# Mutating a minibinder against a Calliphora odorant binding protein

The binder covered a largely helical surface of an odorant binding protein from Calliphora, where methionine and phenylalanine side chains lay among acidic residues. All structures and binding outcomes were predictions, with no affinity measurements behind them.

Target sequence: MNLLPKLLICFTIIALSYADEDGMSVKDIAEALISFGEDCDPKPEEEHIIEVVKNVPDAQYTSKCFRHCLMVQFEIIQEGSQVMDKEKTLDMMGSMFSDRKDDLGEIIDECNSKNEAIAEKCENAHAHGMCMLDLMKERGFDIPDLKDE

Starting binder sequence: DWKKILKKYKEFEKILKEMKKGKASPEELLKKAKKLAKKVLKELKKKKKNGGGNGPPKKEEIKMLAFIAFMLIMRIQILQAKIKKERRRRRRQ

Co-folded model of the target and the binder:
């Protein structure tokens, strides 16, 4: 039973960057994620889940809360915390960006520093998601550009 | 039920091992992975519908199947991004 903890850690941040191509649609991803929303408060609708998948900057509050709920379920952030668990987040992302672990560590530290003062959990989670995406783009991470195709 | 979910995850791991060993082209492995992900998503959809019939659905089974589907999609995206980058590199020669 050692697969579940490793599997749970890997997917929150990467999923938030995911985009549709070649028969794997945004709706297919949302269908997979909506089951995690059933225990969330407020409970997300499909439109909120899609906003998280697409990383919409002006997301609805319920979408921000769903991101937090996902981050807790995937152990990226502990309930009540304003900062991401660096070790668990880096373990997860290191397998995908193994030559960029030092950059990822710096990005996680910077996002934690910028967002630790945001006390409201839903806004905090949204800020972390946007911060991670923006800094990874700025540092030249290979993020799929499926929008152009 | 857990046996079926674990079997699908093992099929995915086999696909990844074949890719690392170079036994099949990345494009062929991408097709196999997408086909597996579609099967998992179809089963997830069926389980959610049957949960509306008699008795509550088993939430842990649905979440595990959803997690496996999500994992497959993420690894497909990584493989697809690698294939696209290689195609662009070859075109630029």
């Amino acid at each position: 039973m050692n697969l579940l903890p490793k599997l749970l850690i890997c997917f929150t941040i990467i999923a938030l960057s995911y985009a549709d191509e070649d028969g794997m649609s945004v709706k297919d991803i949302a269908e997979a994620l909506i089951s995690f929303g059933e225990d969330c408060d407020p409970k997300p609708e499909e439109e909120h889940i899609i906003e998280v998948v697409k990383n919409v900057p002006d997301a609805q509050y319920t979408s921000k809360c769903f991101r937090h709920c996902l981050m807790v379920q995937f152990e990226i952030i502990q309930e009540g915390s304003q900062v991401m668990d660096k070790e668990k987040t880096l373990d997860m992302m290191g397998s995908m960006f193994s030559d960029r672990k030092d950059d990822l560590g710096e990005i996680i530290d910077e996002c934690n520093s910028k967002n630790e003062a945001i006390a409201e959990k839903c806004e905090n989670a949204h800020a972390h998601g946007m911060c991670m995406l923006d800094l990874m783009k700025e540092r030249g991470f290979d993020i799929p550009d499926l929008k152009d195709e | 039920d857990w046996k079926k979910i674990l079997k699908k995850y093992k099929e995915f791991e086999k696909i990844l091992k074949e890719m690392k060993k170079g036994k099949a082209s990345p494009e062929e492995l991408l097709k196999k992975a997408k086909k597996l992900a579609k099967k998992v998503l179809k089963e997830l959809k069926k389980k959610k519908k049957n949960g509306g019939g008699n008795g509550p659905p088993k939430k842990e089974e649905i979440k595990m199947l959803a997690f496996i589907a999500f994992m497959l999609i993420m690894r497909i995206q990584i493989l697809q991004a690698k294939i696209k980058k290689e195609r662009r590199r070859r075109r630029r020669q």

At the start, the binder's third helix presented Phe67, Phe70, Met71 and Met74 to the target, while its second helix ran past target Met24. Binder lysines formed salt bridges with target Asp22, Asp39, Asp142 and Glu149. Each design was made from, and compared with, the best binder so far, called the baseline.

## 1. Position 80

The first design tried valine in place of Gln80, and predicted binding rose sharply. This third-helix glutamine had only grazed target Asp22, and valine lay just as lightly against Glu21, Asp22 and Gly23. However, binder Leu30, Lys34 and Leu41 gained packing, suggesting that the smaller side chain let the second helix settle closer. This design became the baseline.

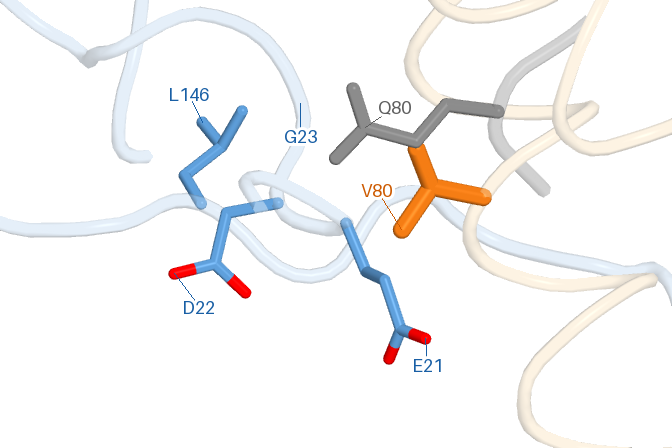
Valine (orange) in place of Gln80 (gray), with target Glu21, Asp22, Gly23 and Leu146 in blue. Each close-up shows one of several predicted models, with close polar atoms joined by dashes; the description keeps to bonds found in a majority of the models.

## 2. Positions 34 and 37

The binder bearing serine in place of Lys34 and tryptophan in place of Ala37 was predicted to engage the target far less tightly than the baseline. Lys34 had bonded to target Asp20 and the Asp22 backbone, and both original residues had rested against target Met24. No reliable pose emerged, so lost bonds and crowding by tryptophan remained only possible causes.

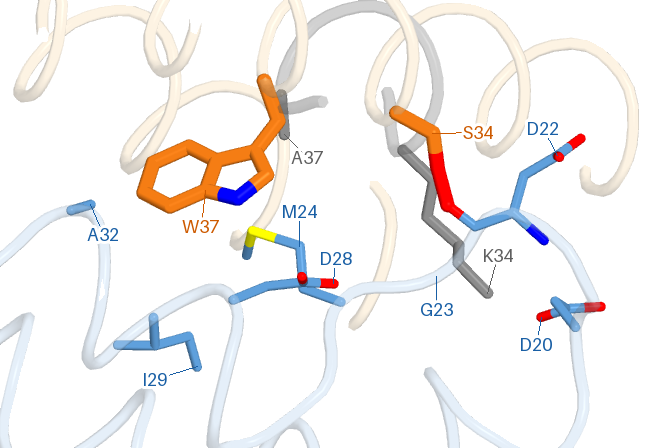
Serine in place of Lys34 and tryptophan in place of Ala37, with target residues including Asp20, Asp22 and Met24.

## 3. Positions 48, 62 and 67

With tyrosine in place of each of Lys48, Ile62 and Phe67, the binder showed a loss in computed affinity. Tyr48 gained a hydrogen bond to target Glu38, Tyr62 settled against target Ser35, and Tyr67 still met target Phe74. These contacts did not explain the loss, although burying a hydroxyl at position 67 may have been costly.

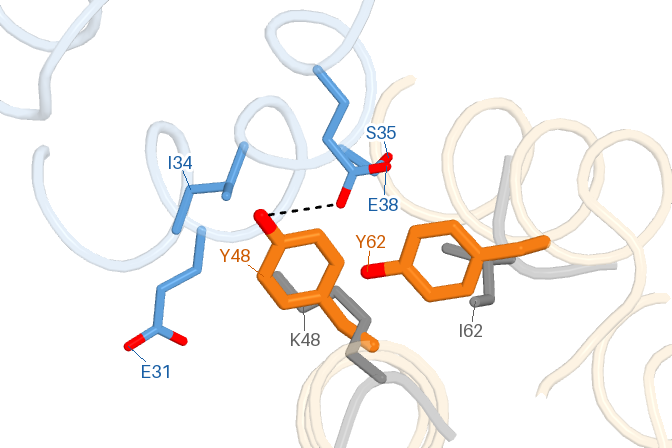
Tyrosines in place of Lys48 and Ile62, with target Glu31, Ile34, Ser35 and Glu38.

## 4. Position 28

Lysine was tried in place of Glu28, and modelled binding held steady. Neither side chain at this second-helix position made a lasting contact with the target, which probably explained why reversing the charge mattered so little. The mutation was not kept.

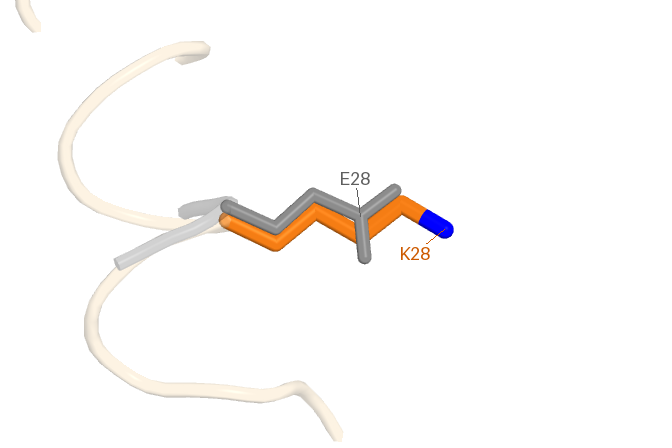
Lysine in place of Glu28, with no target residue near enough to be drawn.

## 5. Positions 34, 59 and 87

A design with glycine in place of Lys34, methionine in place of Lys59 and glutamate in place of Arg87 was predicted to bind far less tightly than the baseline. The respective salt bridges to target Asp20, Asp39 and Glu21 disappeared, and the binder shifted to meet target Tyr18. Removing positive charge opposite an acidic surface was a plausible cause, though no mutation was isolated.

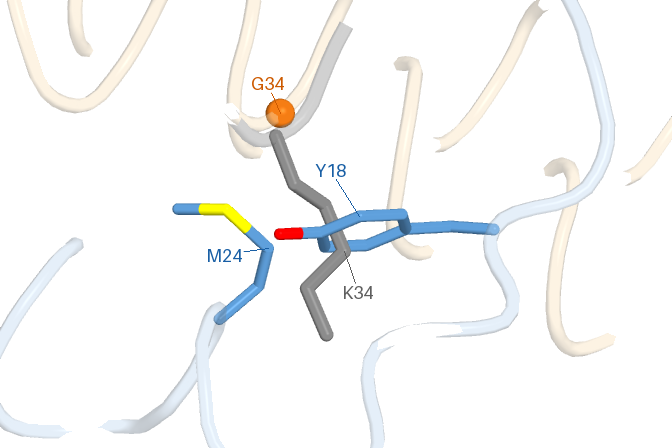
Glycine in place of Lys34 near target Tyr18 and Met24, with the old binder laid onto the new pose.

## 6. Positions 30 and 78

With lysine in place of Leu30 and leucine in place of Ile78, expected affinity fell below the baseline's. Position 30 moved from target Glu21 to Asp22, while position 78 stayed against target Met96 and Phe97. Binder Phe67 lost its contact with target Phe74, and binder Phe70 and Met71 lost target Met92, suggesting a loosened hydrophobic centre.

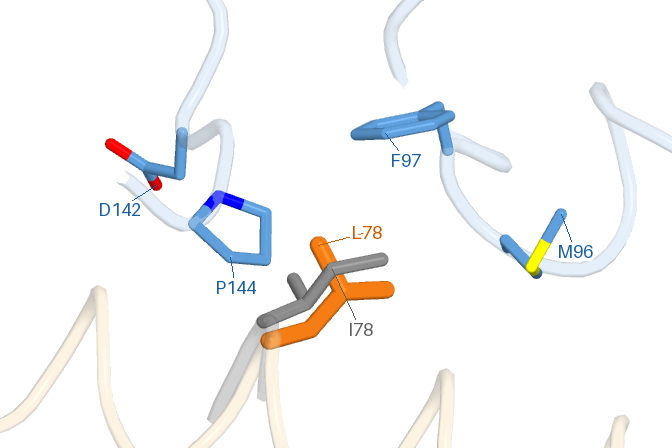
Leucine in place of Ile78, with target Met96, Phe97, Asp142 and Pro144.

## 7. Position 82

Arginine was tried in place of Lys82, and predicted binding stayed about level. Lysine had lain against target Asp142, whereas arginine formed salt bridges with both Asp99 and Asp142. Such pairs compete with water, which may have offset their benefit. The baseline kept lysine.

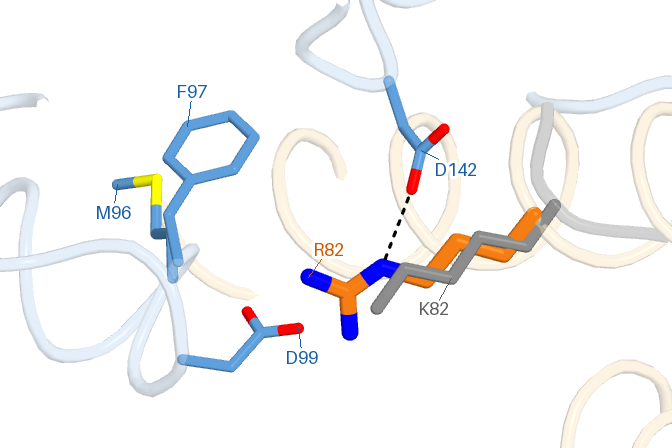
Arginine in place of Lys82, with target Met96, Phe97, Asp99 and Asp142.

## 8. Position 45

The binder bearing glutamate in place of Lys45 was modelled to engage the target about as tightly as the baseline. Lysine had only brushed target Glu31, and glutamate made no persistent contact, so there was apparently little to lose. The baseline was unchanged.

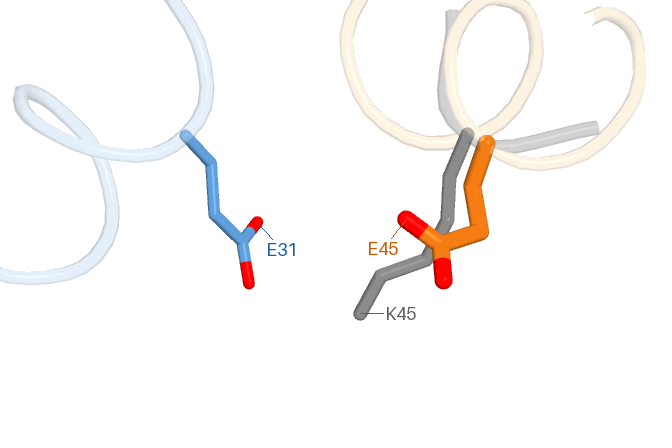
Glutamate in place of Lys45, with target Glu31.

## 9. Position 30

With phenylalanine in place of Leu30, the binder lost predicted affinity. Leucine had packed against target Glu21, whereas the ring lay on Asp22 and Gly23. The larger, rigid side chain probably fitted this polar stretch less well.

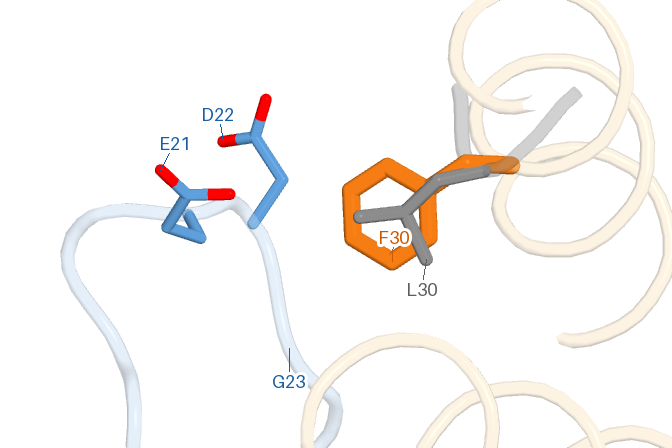
Phenylalanine in place of Leu30 near target Glu21, Asp22 and Gly23, with the old binder laid onto the new pose.

## 10. Positions 48 and 77

This design tried arginine in place of Lys48 and asparagine in place of Gln77, and computed binding rose. Where lysine had made only glancing contacts, arginine formed a salt bridge and a backbone hydrogen bond with target Glu31 and leaned on Ile34. The shorter Asn77 gave up target Leu146 but preserved the hydrogen bond to the Met24 backbone. Either mutation could have contributed, and both entered the baseline.

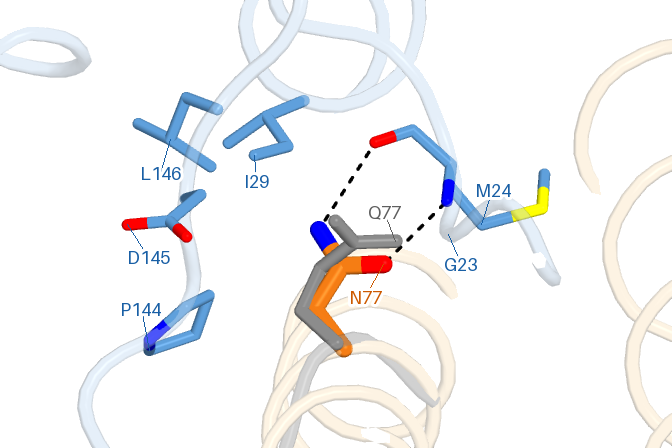
Asparagine in place of Gln77, with target residues including Gly23, Met24, Pro144 and Leu146.

## 11. Positions 2, 16 and 38

The binder bearing leucine in place of Trp2, tyrosine in place of Leu16 and tyrosine in place of Lys38 was predicted to bind more tightly than the baseline. In the first helix, position 2 remained without a stable target contact, and Tyr16 just reached target Met96. Tyr38 packed against target Met24, which lysine had only skimmed, and aromatic rings generally pair well with methionine. Binder Arg75 also gained a hydrogen bond to the backbone of target Ser95. The credit could not be divided, and all three mutations were carried forward.

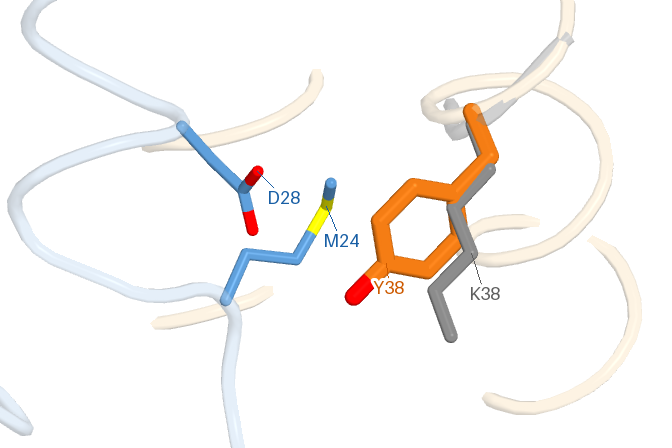
Tyrosine in place of Lys38, with target Met24 and Asp28.

## 12. Positions 45 and 80

With arginine in place of Lys45 and alanine in place of Val80, modelled affinity roughly matched the baseline's. Arginine added a salt bridge to target Glu31, while alanine loosened the packing that valine by now made on target Asp22 and Gly23. The effects may have cancelled or both been small, and neither mutation was kept.

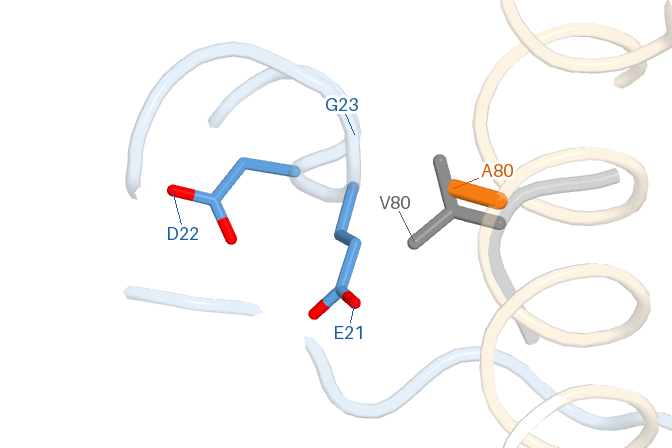
Alanine in place of Val80, with target Glu21, Asp22 and Gly23.

## 13. Positions 20, 70 and 82

This design tried arginine in place of Lys20, asparagine in place of Phe70 and methionine in place of Lys82, and predicted binding dropped steeply. Phe70 had nestled among target Ile29, Leu33, Phe74 and Met92, a patch that the small, polar asparagine scarcely reached. The salt bridge to target Asp99 passed from position 82 to Arg20, leaving the missing ring as the likeliest, though unisolated, cause.

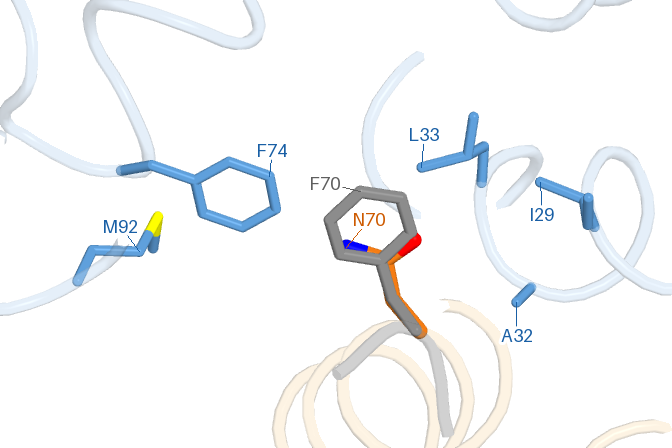
Asparagine in place of Phe70, with target Ile29, Ala32, Leu33, Phe74 and Met92.

## 14. Positions 27, 31 and 81

The binder with lysine in place of Glu27, arginine in place of Lys31 and valine in place of Ala81 was expected to bind about as tightly as the baseline. Lys27 gained a salt bridge to target Glu21, Arg31 stayed out of the interface, and Val81 extended its packing from target Asp142 to Pro144. The added contacts brought no evident benefit, and the baseline stood.

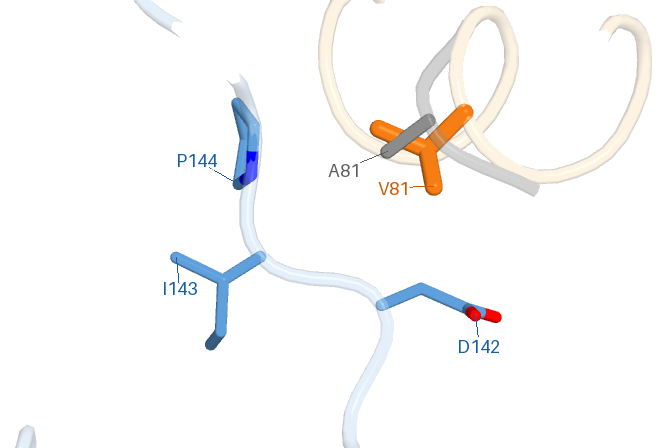
Valine in place of Ala81, with target Asp142, Ile143 and Pro144.

## 15. Positions 62 and 66

With lysine in place of Ile62 and glycine in place of Ala66, computed affinity was on a par with the baseline's. Position 62 traded a faint contact with target Ser35 for a salt bridge to Glu38, perhaps balancing glycine's reduced contact with target Phe36. Neither mutation was retained.

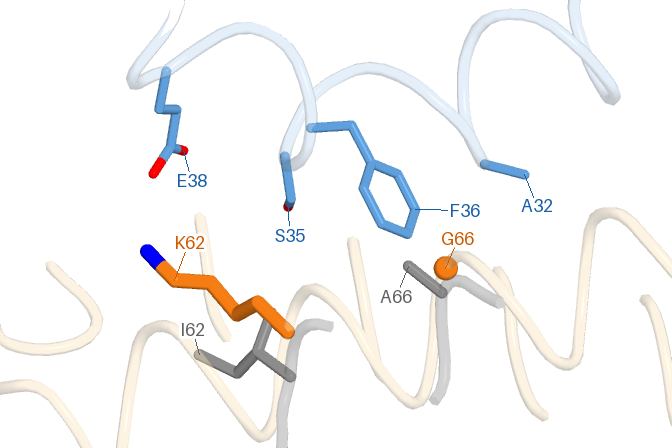
Glycine in place of Ala66 and lysine in place of Ile62, with target Ala32, Ser35, Phe36 and Glu38.

## 16. Positions 62 and 75

Lysine in place of Ile62 was tried with methionine in place of Arg75, and modelled binding fell sharply. Lys62 again paired with target Glu38. Methionine could not supply arginine's hydrogen bond to the target Ser95 backbone and hardly met Met96, and the pose shifted. Because Lys62 had been tolerated alongside Gly66, the loss of Arg75 was the more probable cause.

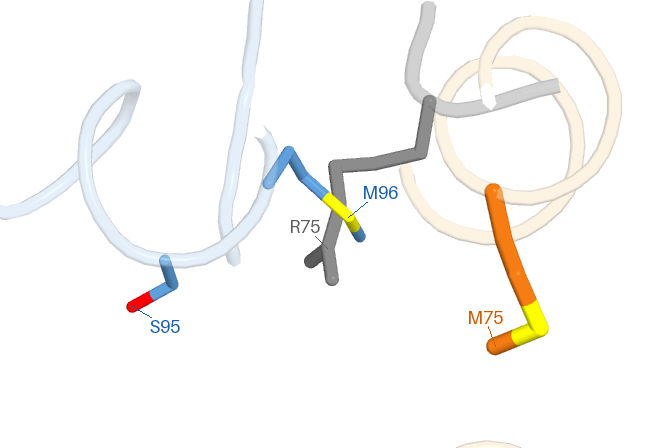
Methionine in place of Arg75, with target Ser95 and Met96.

## 17. Positions 38, 78 and 80

The binder bearing phenylalanine in place of Tyr38, methionine in place of Ile78 and isoleucine in place of Val80 was predicted to bind far less tightly than the baseline. All three positions kept their target partners, so their own contacts did not explain the result. Elsewhere, binder Ala37, Phe67 and Asn77 lost packing on target Met24, Met92 and Gly23, respectively, hinting that altered shapes disturbed the wider fit.

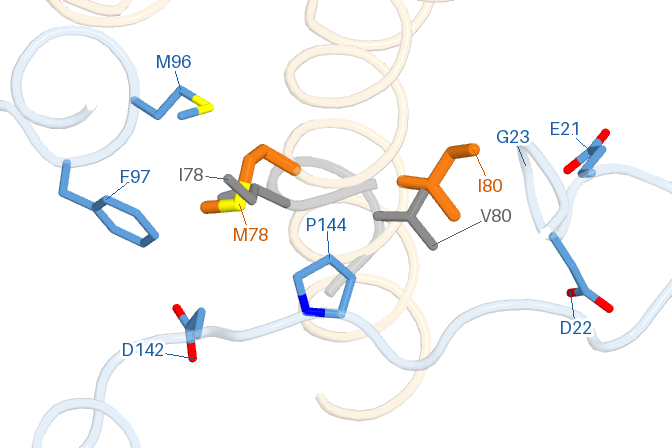
Methionine in place of Ile78 and isoleucine in place of Val80, with target residues including Asp22, Gly23, Met96, Phe97 and Pro144.

## The resulting binder

Design 11 was the best overall, with a confidently modelled interface and far better predicted binding than the start. It carried leucine in place of Trp2, tyrosines in place of Leu16 and Lys38, arginine in place of Lys48, asparagine in place of Gln77 and valine in place of Gln80.

Final binder sequence: DLKKILKKYKEFEKIYKEMKKGKASPEELLKKAKKLAYKVLKELKKKRKNGGGNGPPKKEEIKMLAFIAFMLIMRINILVAKIKKERRRRRRQ

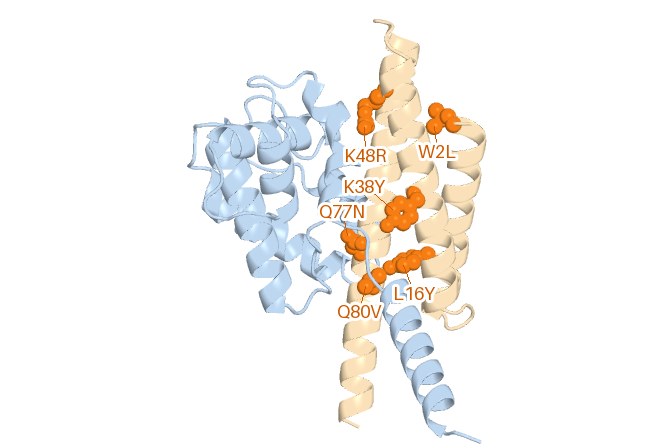
The final complex, with the target in pale blue, the binder in pale orange and side chains that differ from the start as orange spheres.

## What the predictions favored

The predictions favored a hydrophobic face on the binder's third helix, with Phe67, Phe70, Met71, Met74 and Ile78 covering the target around Leu33, Phe74, Met92 and Met96. Beside target Asp22 and Gly23, they favored a compact nonpolar residue at position 80, where valine gave the only gain traced to a single mutation. Around target Met24, the best binder placed a small Ala37, an aromatic Tyr38 and a hydrogen-bonding Asn77.

Basic side chains able to bond to the target backbone appeared valuable at binder positions 34, 48 and 75, as did the salt bridges of Lys59 and Arg87, although this evidence came from combined mutations. Designs adding salt bridges at positions 27, 45, 62 or 82 brought no predicted gain.

The predictions argued directly against phenylalanine at binder position 30. Less directly, they argued against a small polar residue at 70, a bulky one at 37, removing Lys34 or Arg75, and making conservative swaps at 38, 78 and 80 together.